# Fitting a nanobody to a Burkholderia DUF1330 protein

The target is a DUF1330 domain-containing protein from Burkholderia. Its site combines a helical surface, where small nonpolar residues lie among glutamates, with neighboring strands that carry arginines.

Target sequence: MTAYIVFDIDVHDARGYEEYREIGAPTVAEFGGRFLVRGGEAATLEGAWSPRRVVVLEFDSIDRAKAWYESDGYRRARDIRERTARTIGIIVQGAAPAATVGEQG

Starting nanobody: QVQLVESGGGMVQPGGSLRLSCAASGFTGEVSMMSWVRRAPGKGPEWVSYIYQKSGKILYADSVKGRFTISRDNAKNTLYLQMNSLKPEDTALYYCARYTEEEDDRLYWGQGTQVTVSS

Predicted starting complex, target first:
Amino acid sequence: MTAYIVFDIDVHDARGYEEYREIGAPTVAEFGGRFLVRGGEAATLEGAWSPRRVVVLEFDSIDRAKAWYESDGYRRARDIRERTARTIGIIVQGAAPAATVGEQG
Amino acid sequence: QVQLVESGGGMVQPGGSLRLSCAASGFTGEVSMMSWVRRAPGKGPEWVSYIYQKSGKILYADSVKGRFTISRDNAKNTLYLQMNSLKPEDTALYYCARYTEEEDDRLYWGQGTQVTVSS
Repeated sequence: MTAYIVFDIDVHDARGYEEYREIGAPTVAEFGGRFLVRGGEAATLEGAWSPRRVVVLEFDSIDRAKAWYESDGYRRARDIRERTARTIGIIVQGAAPAATVGEQG
Repeated sequence: QVQLVESGGGMVQPGGSLRLSCAASGFTGEVSMMSWVRRAPGKGPEWVSYIYQKSGKILYADSVKGRFTISRDNAKNTLYLQMNSLKPEDTALYYCARYTEEEDDRLYWGQGTQVTVSS
């Protein structure tokens, strides 16, 4: 089932963070992922959360999302992100898609 | 119609050299990254080298460091891989990969060029 990674990224070294974006973005595609949100404008609806840069990725499964996160390719980019930003991140299981034909279960 | 065409593969003895080329055409978005990826028989893909447009950074897999050199000619829209000191374990189908960040965030691939290293 589809899985999502949500990052809230507080960038403190914008120049160094751009290198992370350059190296990291292709690795998402390598694992079949796609960007759903890529630093788009965010507004707080309720609660005390004040997001900075929000990134939402979609992967075919939790296992694929974890494999991407732990891959050698992404790990190189992650090292740069960790030096240039503070990040909170989660993986979340997506809802099952609505059935289009019931015979396959 | 985007296209990546690899060439320069062939059969060589251990210790030999080959130079791979990848000609790109039809791309309208700006390149962000180019890479050489190889797939040996029965194995998954191995990303052997990367070159990044904006930073100019170059990365190599440990298995090829010191033996392979990636380069590009932006005027000819061509990526190269100089492969020296070739080993039997370098035998694989070598693909050119190109990532464009604009609109579609996609990897594009060529058909590959075969490299065979055997005595």

Residues are numbered sequentially along each chain, not by an antibody scheme. All structures and effects on binding here are a prediction model's presumably sensible guesses, and none is a measurement. Each design makes one or more swaps in the working design, the best nanobody so far.

## The three loops and their footing

Problem: In CDR1, M33 rests on target P26. In CDR2, Y52 lies against target E22 and I23, and Q53 grazes E22. In CDR3, D105 touches target F35 and forms a salt bridge with R38. What do M33T, Y52F, Q53G and D105G do together?

Solution: Predicted binding is reduced, so the starting design stays. F52 keeps its neighbors, but T33 hardly reaches target P26, G105 loses the aspartate's contacts, and binder K57 leaves target I23. No single swap can be blamed.

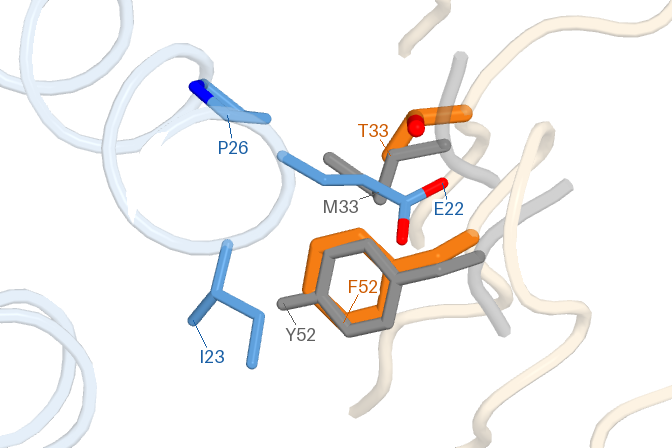
Y52F and M33T beside target E22, I23 and P26, with old side chains gray, new ones orange and target residues blue. Each close-up shows one of several predicted models, with close polar atoms joined by dashes; a bond that most other predictions lack is treated as absent in the text.

Problem: What about D105G alone, removing the side chain that meets target F35 and R38?

Solution: Predicted binding is improved, and G105 enters the working design. Binder L107 leaves target E30, but binder D104 gains a backbone hydrogen bond to target R38. Glycine may let the loop settle in a way that outweighs a salt bridge.

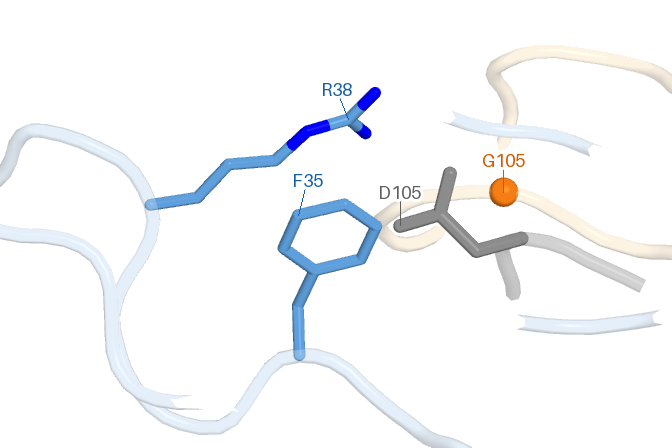
D105G with target F35 and R38.

Problem: L107 in CDR3 sits against target A29. How does L107F, a larger and aromatic side chain, fare?

Solution: It reduces predicted binding and is dropped. The ring reaches target P26 as well as A29, but binder D104 loses its bond to target R38, which may cost more than the packing gains.

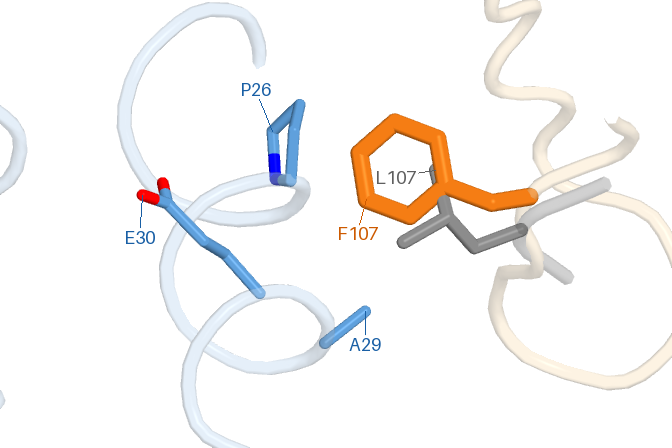
L107F with target P26, A29 and E30.

Problem: G29 in CDR1 has no lasting contact with the target. What follows from G29F?

Solution: Predicted binding is greatly reduced, and no reliable pose emerges. Contacts offer no explanation, though replacing glycine might reshape the loop.

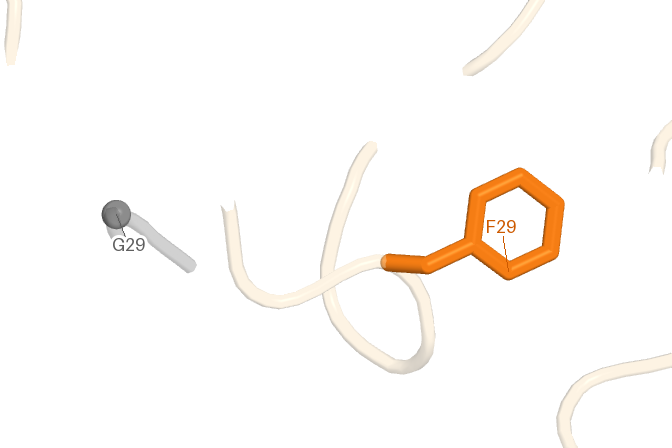
G29F, with the variant laid onto the earlier design's pose.

Problem: Suppose G29F and L107F come with Q53A and D104G. G29 has no steady partner, while L107 touches target A29, Q53 grazes target E22, and D104 bonds to target R38. What happens?

Solution: The combination improves predicted binding, and all four swaps are carried forward. G104 hydrogen-bonds backbone to backbone with target F35, and F107 covers target A29 and E30. F29 and A53 make little or no contact. Credit cannot be divided here, but two swaps that hurt alone now belong to a better design.

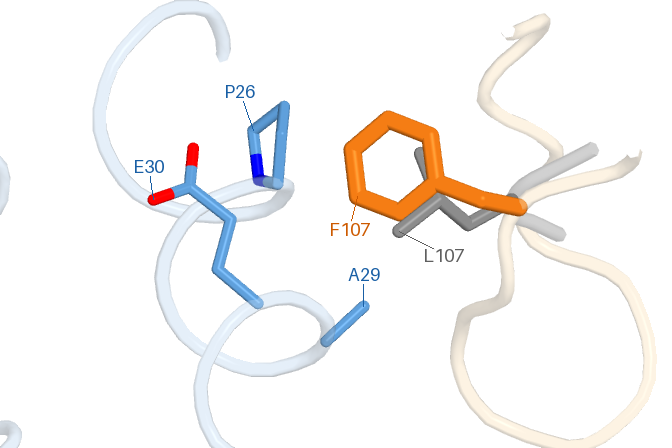
L107F in the combined design, with target P26, A29 and E30.

## CDR3 between strand and helix

Problem: Binder E103 only brushes target R34. Does E103D, a shorter side chain with the same charge, matter?

Solution: Predicted binding is essentially unchanged, and E103 stays. Aspartate brushes the same arginine, suggesting that reach matters little here.

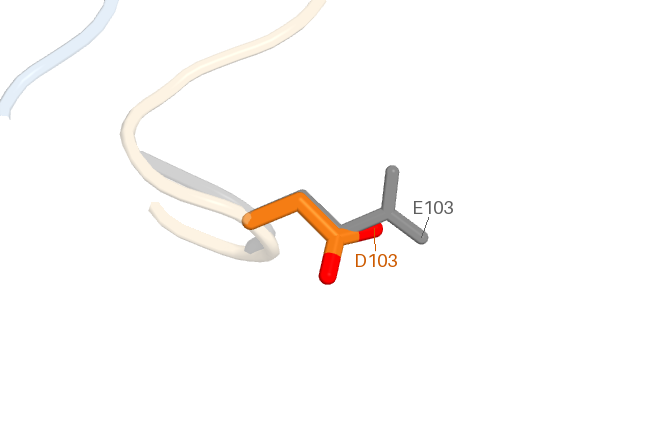
A close view of E103D.

Problem: Binder G104 pairs with the backbone of target F35. What does one added methyl group, G104A, do?

Solution: It sharply reduces predicted binding. A104 keeps the bond and even packs against target R34, so the contacts do not explain the loss. Perhaps the loop needs backbone angles that glycine adopts most easily.

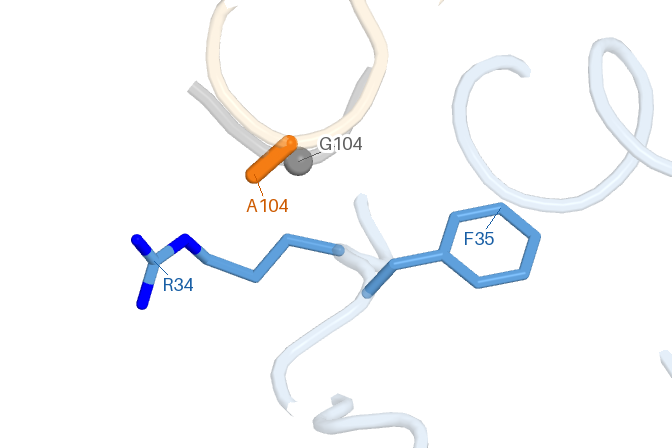
G104A with target R34 and F35.

Problem: Binder F107 covers target A29 and E30. What comes of F107V, still nonpolar but smaller?

Solution: Predicted binding is much reduced, with no dependable placement of the nanobody. Valine is probably too short to cover this stretch of helix.

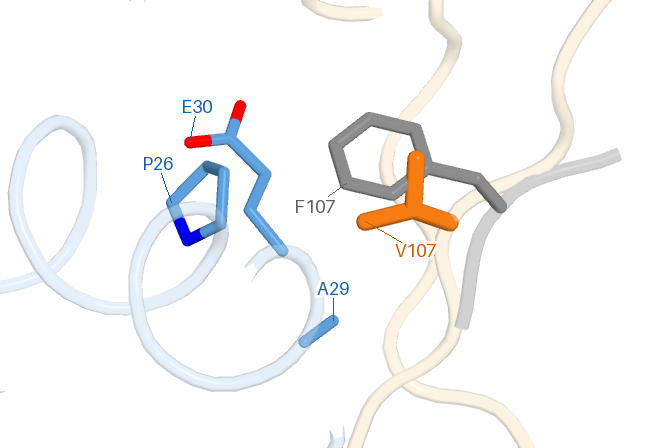
F107V with target P26, A29 and E30.

Problem: Y99 in CDR3 lies across target A25, P26 and A29. How does the broader ring of Y99W compare?

Solution: With tryptophan, predicted binding is strongly reduced. It retains target A25 and P26 but loses A29, suggesting that tyrosine's shape better matches this patch of small side chains.

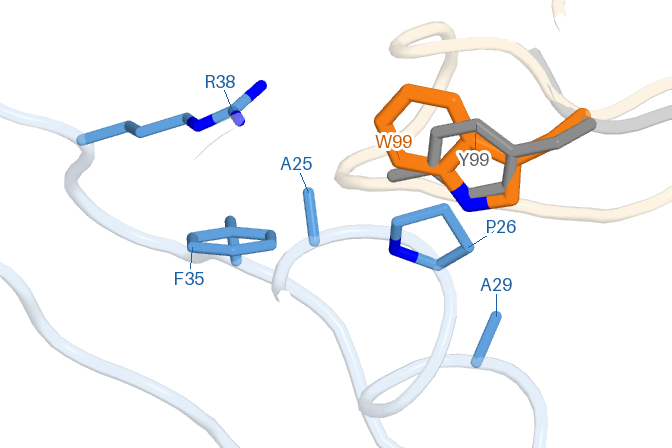
Y99W with target A25, P26, A29, F35 and R38.

## CDR2 and CDR3 across the site

Problem: The binder's own E30, in CDR1, has no steady partner. Y52 rests on target E22 and I23, A53 grazes target E22, and G104 bonds to target F35. What do E30D, Y52F, A53Q and G104D yield?

Solution: Together they greatly reduce predicted binding and leave the pose uncertain. Losing G104 is a plausible cause, given G104A, but this design does not isolate it.

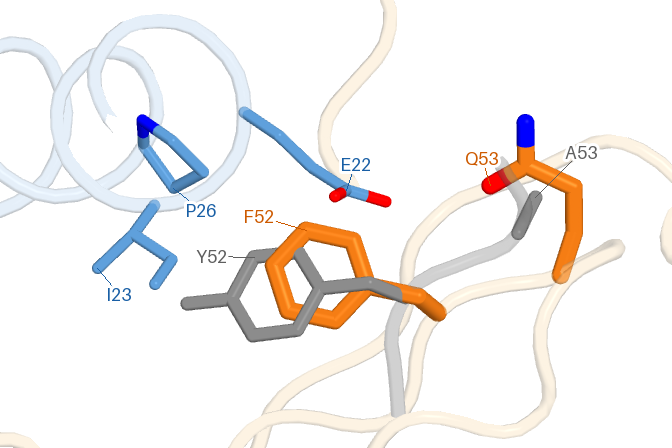
Y52F and A53Q with target E22, I23 and P26.

Problem: Binder G105 lightly touches target A29 and G33. What if G105R puts a long, positive side chain there?

Solution: Predicted binding is severely reduced, and no convincing complex forms. Repulsion from target R38 is possible, but glycine also beats aspartate, so space or flexibility is the likelier common reason.

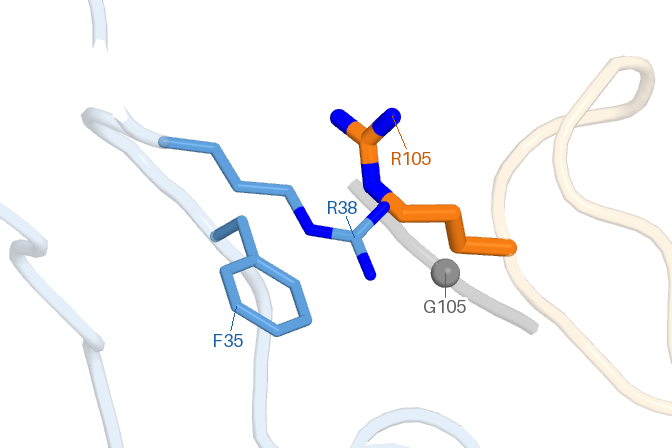
G105R with target F35 and R38.

Problem: A53 grazes target E22, and K54 makes a backbone hydrogen bond to it. E103 brushes target R34, and G105 skims target A29 and G33. How do A53V, K54V, E103R and G105A fare?

Solution: They leave predicted binding far reduced. Both valines make backbone bonds to target E22, binder Y60 bonds to target R76, and F107 reaches target P26. However, G104 loses target F35, Y99 loses target A29, and K57 loses target I23. The new contacts apparently cannot replace the old.

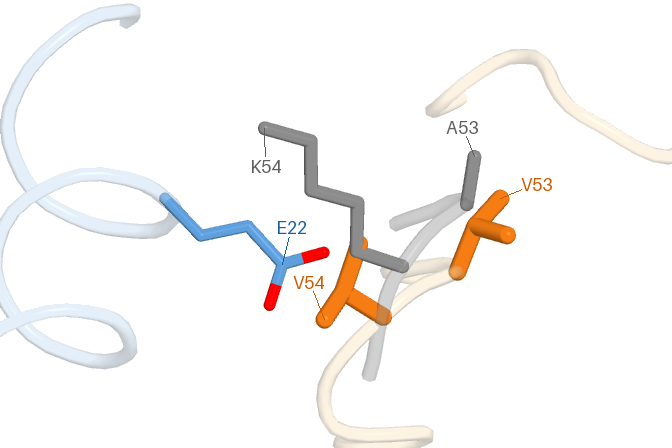
K54V and A53V with target E22.

Problem: Binder Y52 lies against target E22 and I23. What does the polar, flexible side chain of Y52Q do?

Solution: Predicted binding is heavily reduced, without a trustworthy pose. The flat ring probably covers the isoleucine and the glutamate's carbon chain in a way glutamine cannot.

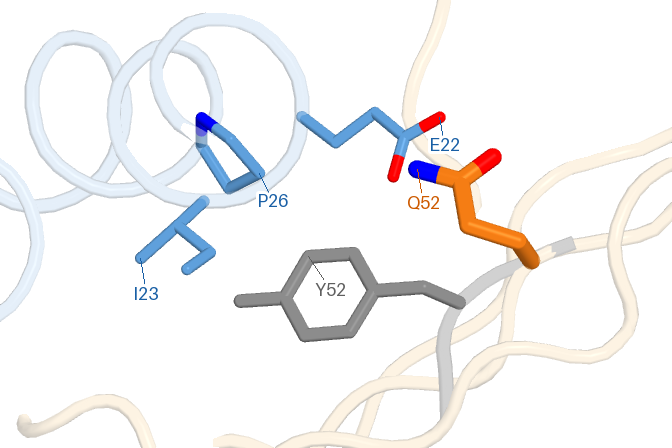
Y52Q with target E22, I23 and P26.

Problem: Y50 in CDR2 touches and hydrogen-bonds to target E30, K54 bonds to target E22, G105 skims target A29 and G33, and F107 covers target A29 and E30. What about Y50H, K54F, G105R and F107I?

Solution: This set greatly reduces predicted binding, and its placement is unresolved. G105R is harmful alone, so little can be concluded about the other swaps.

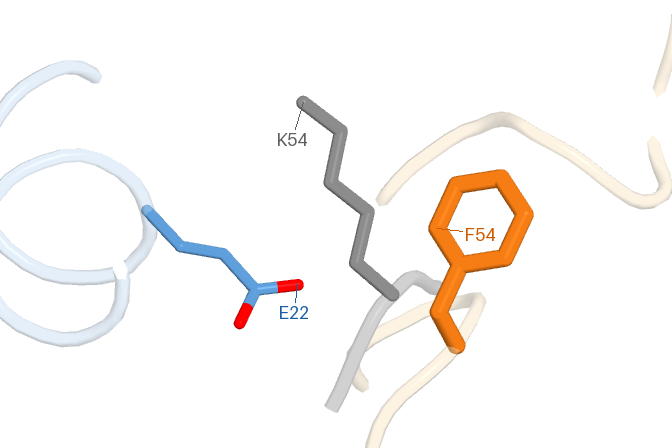
K54F near target E22, with the variant laid onto the earlier design's pose.

## The helix face and the neighboring strand

Problem: F107L restores the original leucine where the ring now covers target A29 and E30. Which does the working design prefer?

Solution: Phenylalanine, since leucine sharply reduces predicted binding. L107 touches the same residues, but binder Y50 stops packing against target E30. The earlier preference has reversed, perhaps because the swaps that accompanied F107 changed how the loop sits.

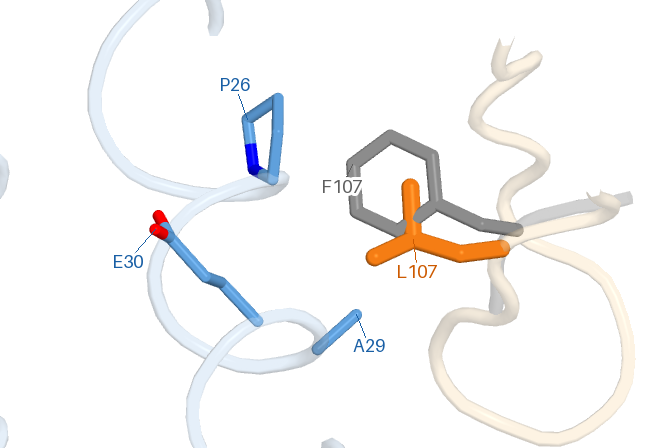
F107L with target P26, A29 and E30.

Problem: G104D also restores an original residue, replacing the glycine paired with target F35. What results?

Solution: Predicted binding is greatly reduced. D104 packs against target R34 and forms a salt bridge with it, but the backbone pairing disappears. F107 gains target P26, while both it and Y50 lose their packing on target E30. As with alanine, a side chain here seems to disturb the loop's fit.

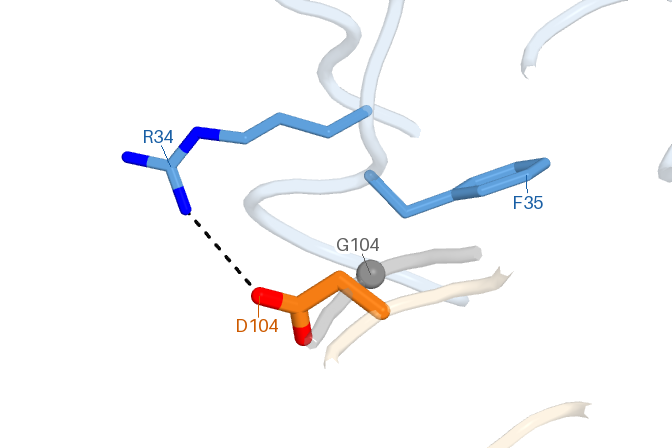
G104D with target R34 and F35.

Problem: M33 in CDR1 rests on target P26. What does the shorter side chain of M33T do on its own?

Solution: It improves predicted binding and joins the working design. T33 merely grazes target E22, while binder Y50 now packs against target P26. Removing methionine's bulk may let the tyrosine sit closer to the helix.

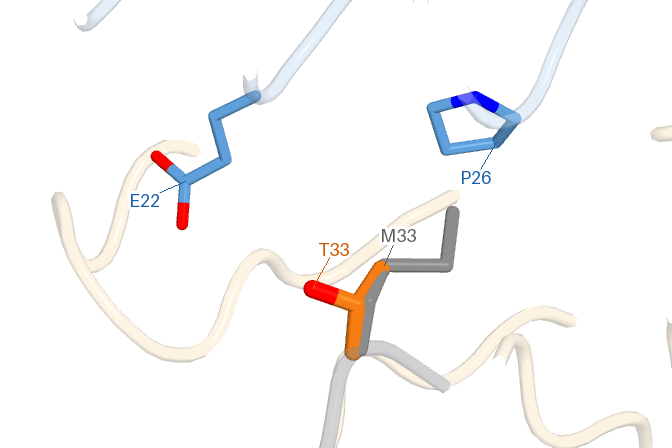
M33T with target E22 and P26.

Problem: Binder F107 now spans target P26, A29 and E30. How does the compact ring of F107P serve?

Solution: Predicted binding is drastically reduced, with no credible pose, so F107 stays. Proline removes the aromatic surface and constrains the backbone, and either could contribute.

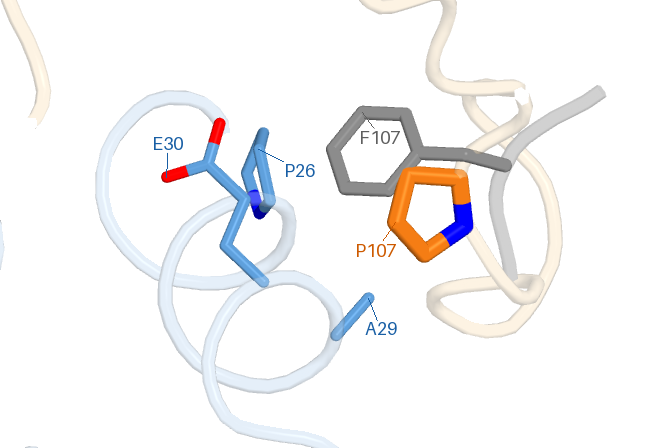
F107P with target P26, A29 and E30.

## The whole interface

The best design carries G29F, M33T, Q53A, D104G, D105G and L107F. Its predicted binding is greatly improved over the start, and its interface is modelled with confidence.

Final nanobody: QVQLVESGGGMVQPGGSLRLSCAASGFTFEVSTMSWVRRAPGKGPEWVSYIYAKSGKILYADSVKGRFTISRDNAKNTLYLQMNSLKPEDTALYYCARYTEEEGGRFYWGQGTQVTVSS

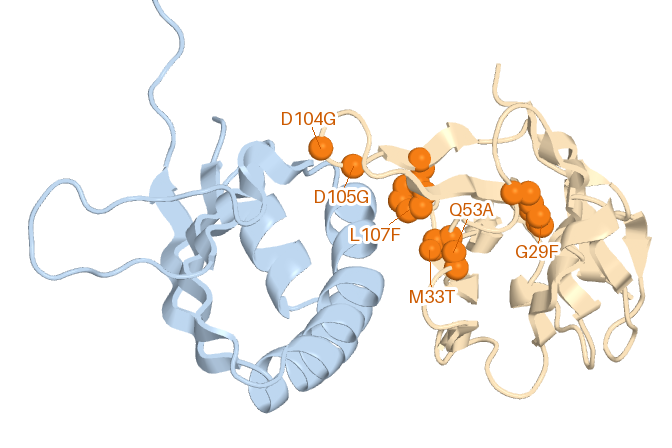
The final complex, with the target pale blue, the binder pale orange and side chains that differ from the start as orange spheres.

What does this target want? The predictions favor aromatic side chains along its helix: Y52 on target E22 and I23, Y99 on target A25, P26 and A29, and F107 on target P26, A29 and E30. Binder Y50 touches target P26 and hydrogen-bonds to E30, which the framework's W47 also contacts. At binder position 33, threonine is favored over methionine.

Polar contacts surround this core, although their individual worth is untested. Binder K54 and S55 hydrogen-bond to target E22, while K57, D62 and E101 form salt bridges with target E19, R76 and R38, respectively.

Beside the strand, the predictions favor glycine at binder positions 104 and 105, with G104 pairing to the backbone of target F35. They argue against adding side chains there, even for a salt bridge, and against glutamine at 52, tryptophan at 99 or, in this final setting, a smaller residue at 107.